# Substitutions in a minibinder against a DUF7344 protein

The target is a DUF7344 domain-containing protein from Halobacteriales.

Target sequence: MDRVMDILANRHRRLMVLSLKRGGVETETDLMFRSSGREEAEMALRHTHLPKLEEAGYIEWNRETGEVSKGSRFDEIEPILELIENHSDELPPGWP

Starting binder sequence: NLDSLEQKVELRFILARVLKKQIKENAAAGDKAATRKKTRAYRYYYRNGKRDEAEEKREKAAK

Structure prediction before any mutation:
């Protein structure tokens, strides 16, 4: 199964990696704020989404500082993210 | 799970649709190398999208 497609098959993960593509670095605090602030969304970010992205090598996650940055394999998803960004007017509702 | 598979199917077809547009633009510009490369990528996403779509239908039918 294509790991890139599995990782990008979740809106929260797509938004996180798109933000990293643009800014290069995020913090857990900023990511949690964008998750609507609900406890369930924050738990999913910390216990599901960040670990999945880290395990795939797409991010580096410093749990001591809360910093999230591009991982060593981020270049695998970057061309797909660029296609999505450059054709945003052709995306279905709720996308990216 | 089923929601993740549905989003994967949608993602693959979105990428195929975007690539089809780029193929048309590259062909109009005479860029044959880009046209061939993107045609190959288009076929990859479309075929895998159809495969995953068939799997999605089977999982829905099993419920």

All structures and binding outcomes described here are computed predictions, not measurements.

## Step 1: Gln7Trp

Predicted affinity falls with Gln7Trp, in the binder's first helix, and the starting design remains the incumbent. Gln7 rests against target Ala9 and hydrogen-bonds to target Arg14. The variant cannot be placed reliably, so a poor fit of the bulky indole is only an inference.

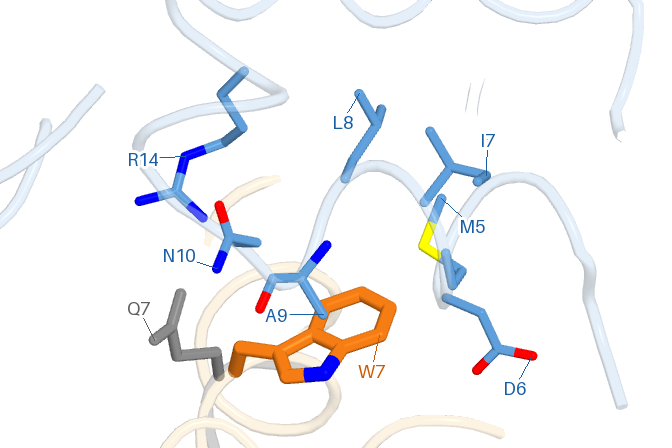
Gln7Trp overlaid on the incumbent's pose, with the old side chain gray, the new one orange and target residues, including Ala9 and Arg14, blue. Dashes in these pictures mark polar contacts in a single prediction; the text follows the consensus of the predictions, so the two can differ.

## Step 2: Leu15Asn

Leu15Asn, also in the first helix, is predicted to be harmful. Leucine lies against target Met5 and Ile80, a nonpolar surface that probably suits a polar amide poorly, although the variant's binding geometry is uncertain.

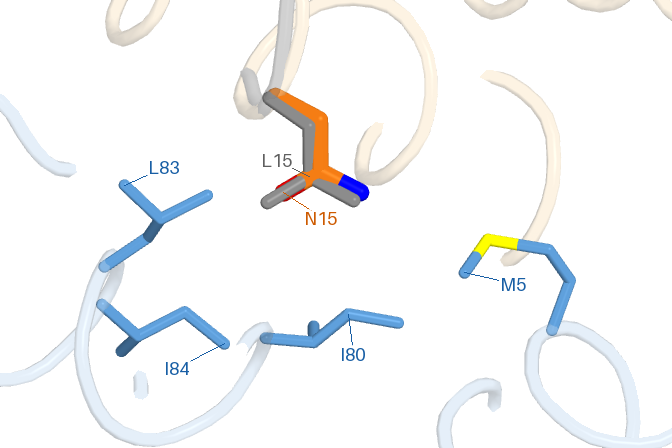
Leu15Asn overlaid on the incumbent's pose, near target Met5, Ile80, Leu83 and Ile84.

## Step 3: Lys21Arg

Lys21Arg leaves predicted affinity about level and is not adopted. Both side chains reach from the first helix to form a salt bridge with target Glu90, suggesting that either positive group serves.

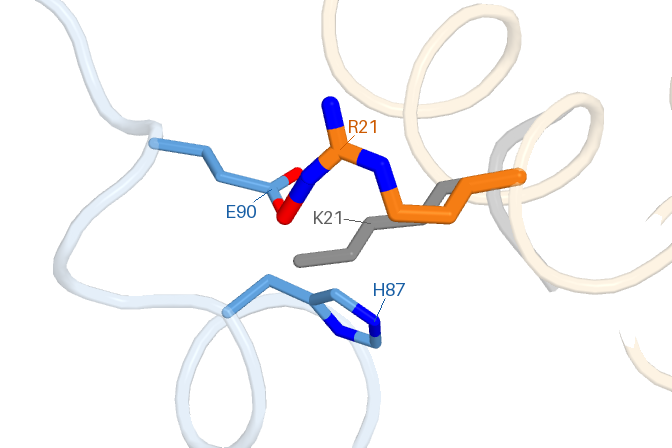
Lys21Arg with target His87 and Glu90.

## Step 4: Gln7Glu

Gln7Glu is predicted to be tolerated, without displacing the incumbent. Glutamate keeps the contact with target Ala9 and exchanges the hydrogen bond to target Arg14 for one to the backbone of target Asn10, apparently an even trade.

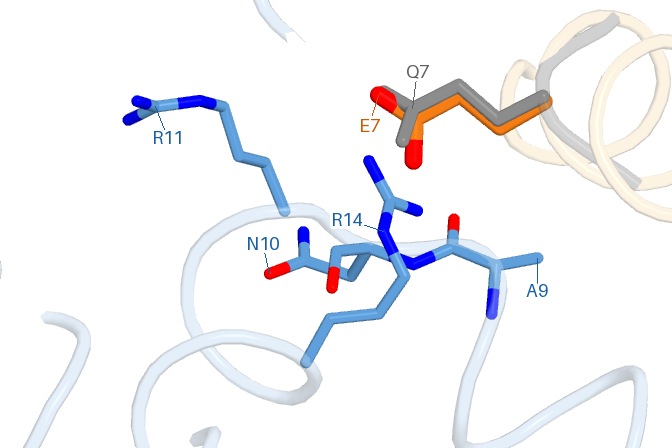
Gln7Glu with target Ala9, Asn10, Arg11 and Arg14.

## Step 5: Arg12Tyr

Predicted affinity rises sharply with Arg12Tyr, and this first-helix variant becomes the incumbent. A hydrogen bond replaces the salt bridge to target Asp2, and position 12 still touches target Met5, while binder Tyr45 no longer does. The ring may cover the methionine better than a flexible arginine, but the contacts alone do not explain so large a gain.

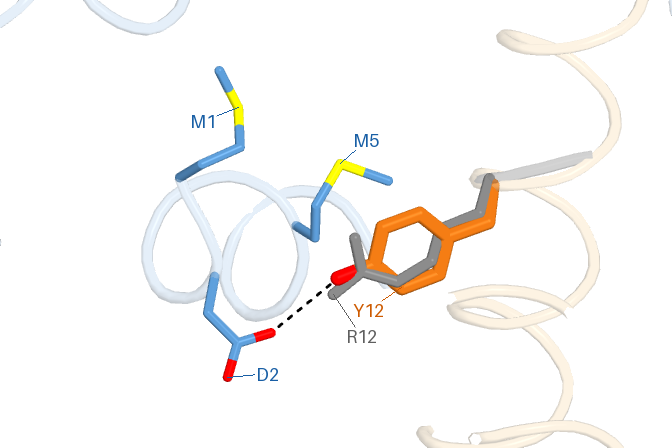
Arg12Tyr with target Met1, Asp2 and Met5.

## Step 6: Arg51Gln

Arg51Gln, in the second helix, comes out level in the prediction and is set aside. Arginine only grazes target Asp2, and glutamine makes no lasting contact. Binder Tyr12 loses its hydrogen bond to Asp2, which suggests that this bond contributes little.

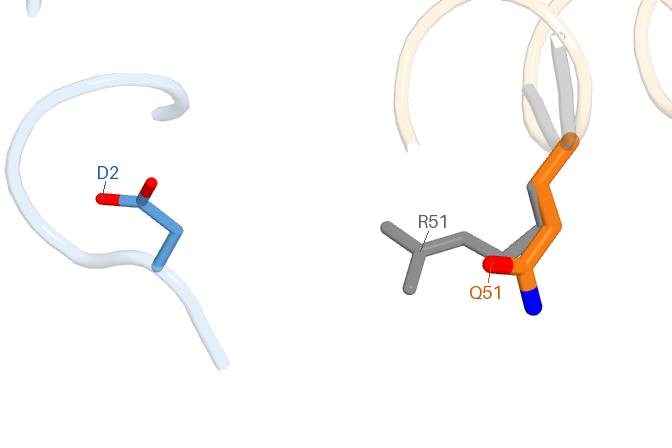
Arg51Gln with target Asp2.

## Step 7: Gln7Glu with Tyr12 present

On the incumbent carrying Tyr12, Gln7Glu comes out behind in the prediction. Here Gln7 hydrogen-bonds to the target's Arg11 backbone as well as Arg14, whereas glutamate again bonds to the target's Asn10 backbone. Giving up the added Arg11 bond may be why a previously neutral substitution now has a cost.

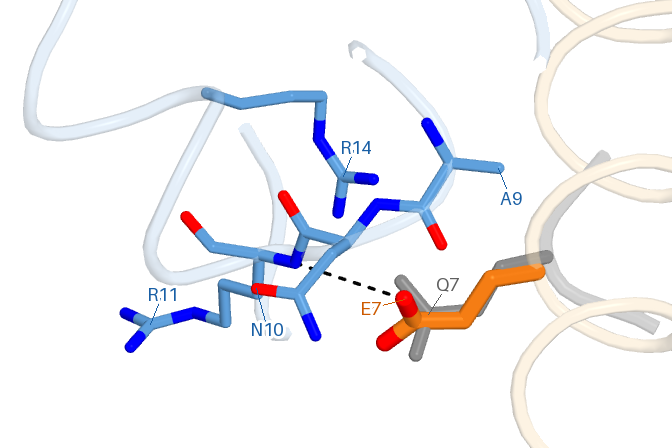
Gln7Glu beside target Ala9, Asn10, Arg11 and Arg14.

## Step 8: Arg51Lys

Arg51Lys is predicted to be harmless but is not retained. The marginal contact with target Asp2 disappears. Binder Lys8 and Glu10 also stop packing against target Asp6 and Pro92, respectively, with no evident penalty.

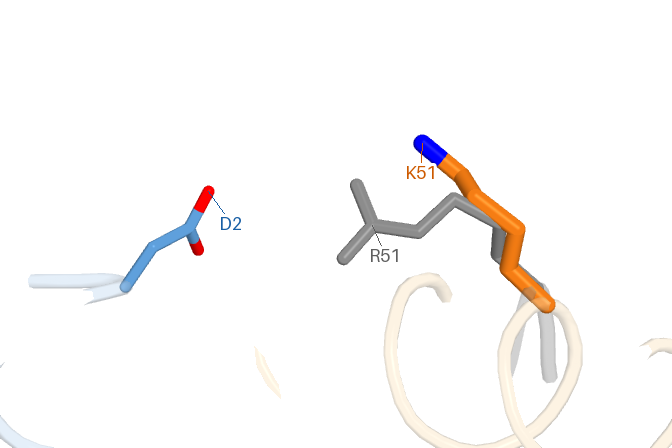
Arg51Lys with target Asp2.

## Step 9: Gln7Ile

The modelled interface deteriorates severely with Gln7Ile. Isoleucine touches target Ala9 and Trp95, but its hydrocarbon side chain cannot reproduce the hydrogen bonds to the target's Arg11 backbone and Arg14, a likely source of the loss. Binder Glu10 also separates from target Pro92.

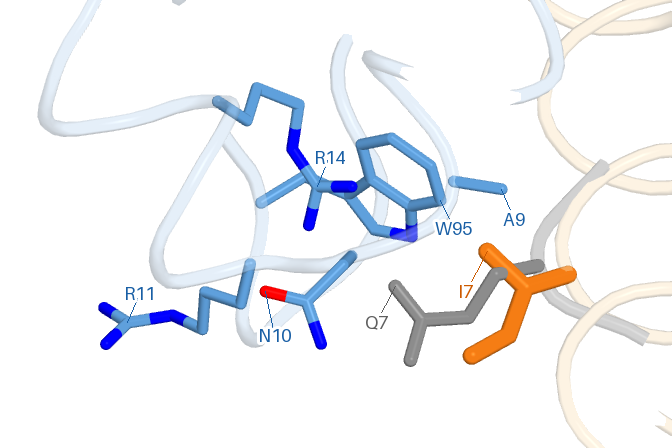
Gln7Ile with target Ala9, Arg11, Arg14 and Trp95.

## Step 10: Leu11Phe

Leu11Phe, in the first helix, is predicted to be damaging. The ring keeps leucine's contacts with target Met5, Leu8 and Trp95 and extends to Arg14, Ile80 and Ile84. However, binder Gln7 loses its bond to Arg14, binder Glu10 leaves target Pro92, and binder Leu19 takes over from Leu15 against target Leu83. The larger residue seems to unsettle its neighbours.

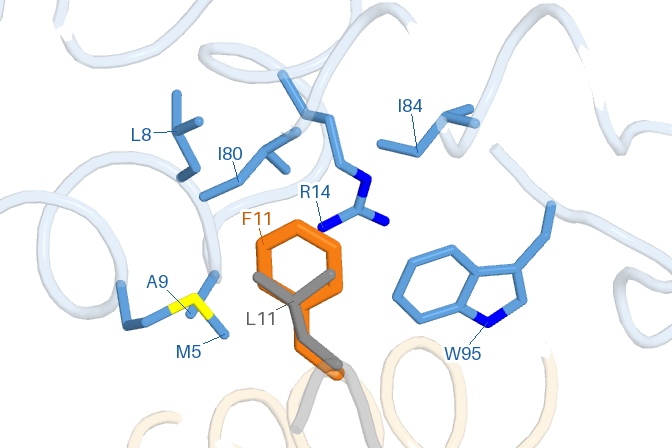
Leu11Phe with target Met5, Leu8, Arg14, Ile80, Ile84 and Trp95.

## Step 11: Lys21Arg with Tyr12 present

Predicted affinity again holds steady with Lys21Arg, so lysine stays. Arginine forms salt bridges with target Asp89 as well as Glu90, while binder Val18 loses contact with target Leu83. These changes may offset each other.

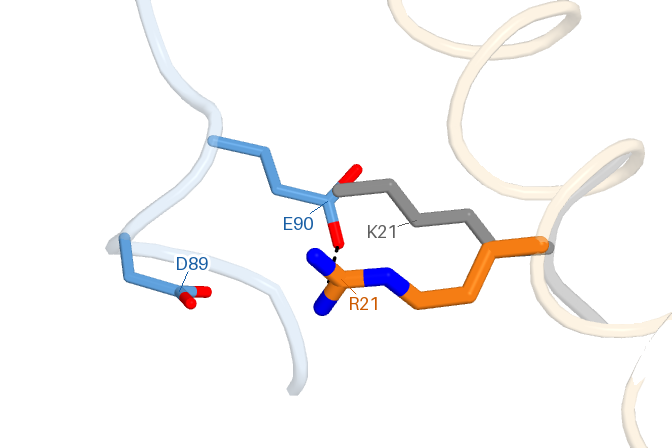
Lys21Arg with target Asp89 and Glu90.

## Step 12: Ser4Glu

Ser4Glu is predicted to be helpful and joins Tyr12 in the incumbent. Serine, early in the first helix, scarcely reaches target Ala9. The longer glutamate lies against it, hydrogen-bonds to target Asn10 and forms a salt bridge with target Arg13, so both reach and negative charge plausibly contribute. Binder Gln7 also gains contact with Asn10.

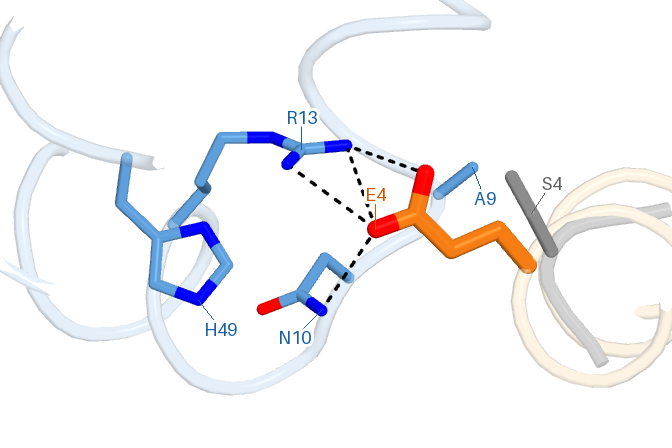
Ser4Glu with target Ala9, Asn10, Arg13 and His49.

## Step 13: Leu11Met

With Leu11Met, predicted affinity falls. Methionine adds target Arg14 and Ile84 to leucine's partners, but binder Glu10 and Leu15 lose their hold on target Pro92 and Leu83, respectively. As with phenylalanine, a longer reach appears to come at the expense of nearby packing.

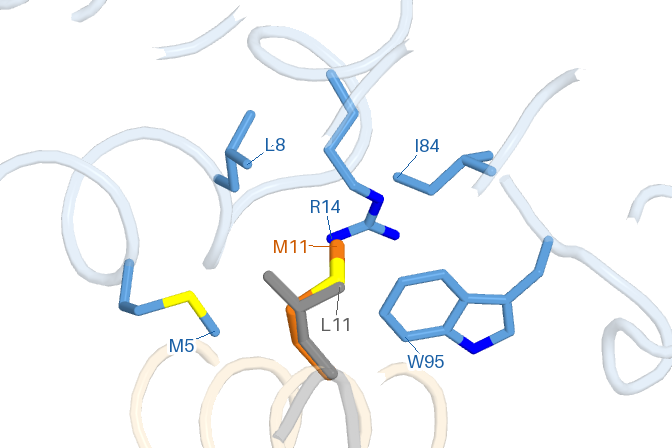
Leu11Met with target Met5, Leu8, Arg14, Ile84 and Trp95.

## Step 14: Gln7Tyr

Gln7Tyr comes out far behind in the prediction. Like isoleucine, tyrosine settles against target Ala9 and Trp95 and forfeits the bonds to the target's Arg11 backbone and Arg14. Contact with target Asn10 also goes, and binder Lys8 leaves Ala9. A hydroxyl on a large, rigid ring seems unable to stand in for the amide.

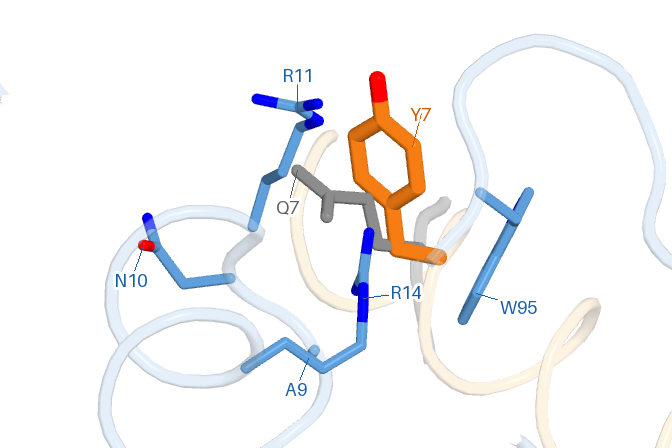
Gln7Tyr with target Ala9, Asn10, Arg11, Arg14 and Trp95.

## Step 15: Ile14Phe

The modelled interface improves with Ile14Phe, and this first-helix substitution is carried forward. Isoleucine touches target Pro92 and Trp95, whereas phenylalanine lies among target Leu83, Ile84, His87, Glu90 and Leu91. The broad ring probably fills this junction of helix and loop more fully. Target Glu90 also gains a salt bridge with binder Arg17 and contact with binder Val18.

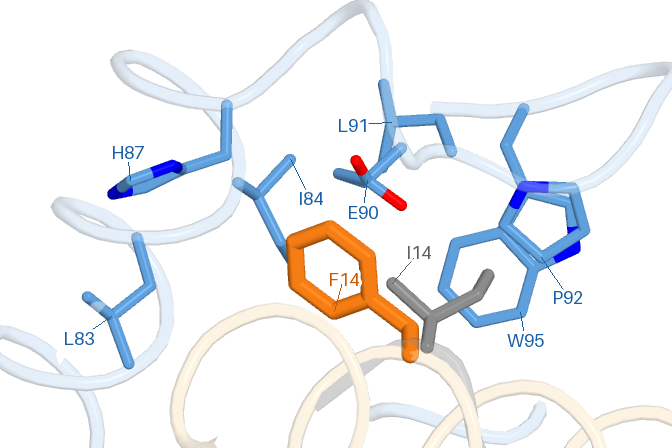
Ile14Phe with target Leu83, Ile84, His87, Glu90, Leu91, Pro92 and Trp95.

## Step 16: Tyr44Met

Tyr44Met, in the second helix, is predicted to be neutral, and the incumbent stands. Position 44 loses target Met1 and binder Gln7 loses target Asn10. In possible compensation, binder Tyr45 meets target Met5 and binder Arg51 forms a salt bridge with target Asp2.

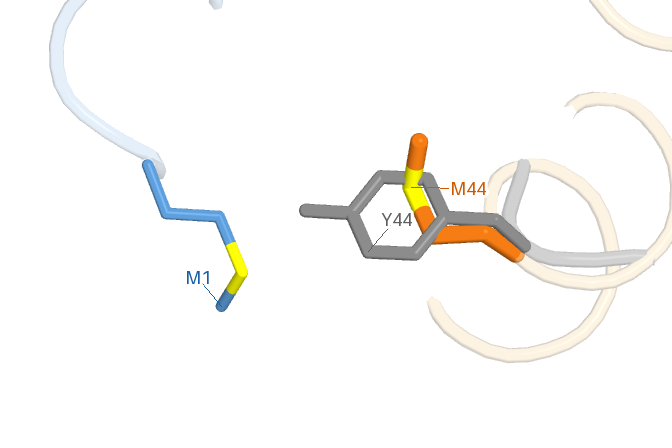
Tyr44Met with target Met1.

## Step 17: Lys8Asn

Lys8Asn, in the first helix, is predicted to be harmful. Lysine runs along target Met5, Asp6 and Ala9, pairing its charge with Asp6, while the short, neutral asparagine only brushes them. Binder Glu4 now sits near the like-charged Asp6 and loses its bond to target Asn10, and binder Gln7 parts from Asn10 and the target's Arg11 backbone. Lysine may therefore support the surrounding polar network.

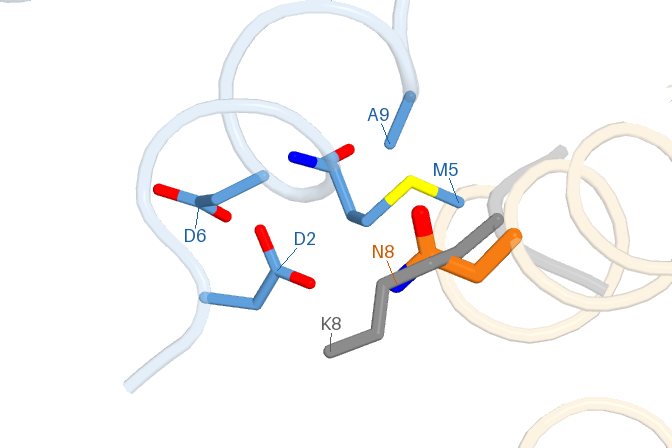
Lys8Asn with target Asp2, Met5, Asp6 and Ala9.

## The design with Ser4Glu, Arg12Tyr and Ile14Phe

The best design of the series carries Ser4Glu, Arg12Tyr and Ile14Phe. It comes out far ahead of the start in the prediction, and its interface is modelled with confidence.

Final binder sequence: NLDELEQKVELYFFLARVLKKQIKENAAAGDKAATRKKTRAYRYYYRNGKRDEAEEKREKAAK

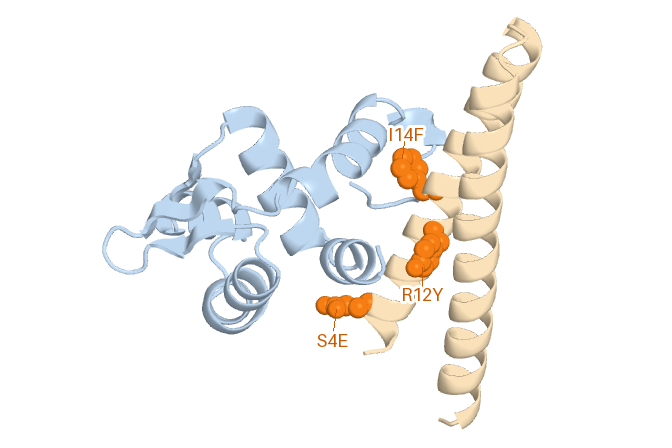
The final complex, with the target pale blue, the binder pale orange and the side chains of binder Glu4, Tyr12 and Phe14 as orange spheres.

## What the predictions favor

The binder's first helix carries nearly the whole modelled interface. Near its start, the predictions favor long polar side chains: Glu4 opposite target Arg13, Lys8 opposite target Asp6, and Gln7 bonding to the target's Arg11 backbone and Arg14.

Further along, they favor leucines at 11 and 15 against the nonpolar surface around target Met5, tyrosine at 12 over that same methionine, and phenylalanine at 14 beside target Ile84, His87 and Leu91. Binder Glu10 bonds to target Trp95 and binder Arg17 pairs with target Glu90, though neither position is varied. Lysine and arginine serve about equally at 21, and the second-helix substitutions at 44 and 51 matter little.

The predictions argue against hydrophobic or aromatic replacements for Gln7, where even glutamate is neutral at best, and against asparagine at 8 or 15. They also disfavor phenylalanine or methionine at 11, which touch more of the target while neighbouring binder residues lose contacts.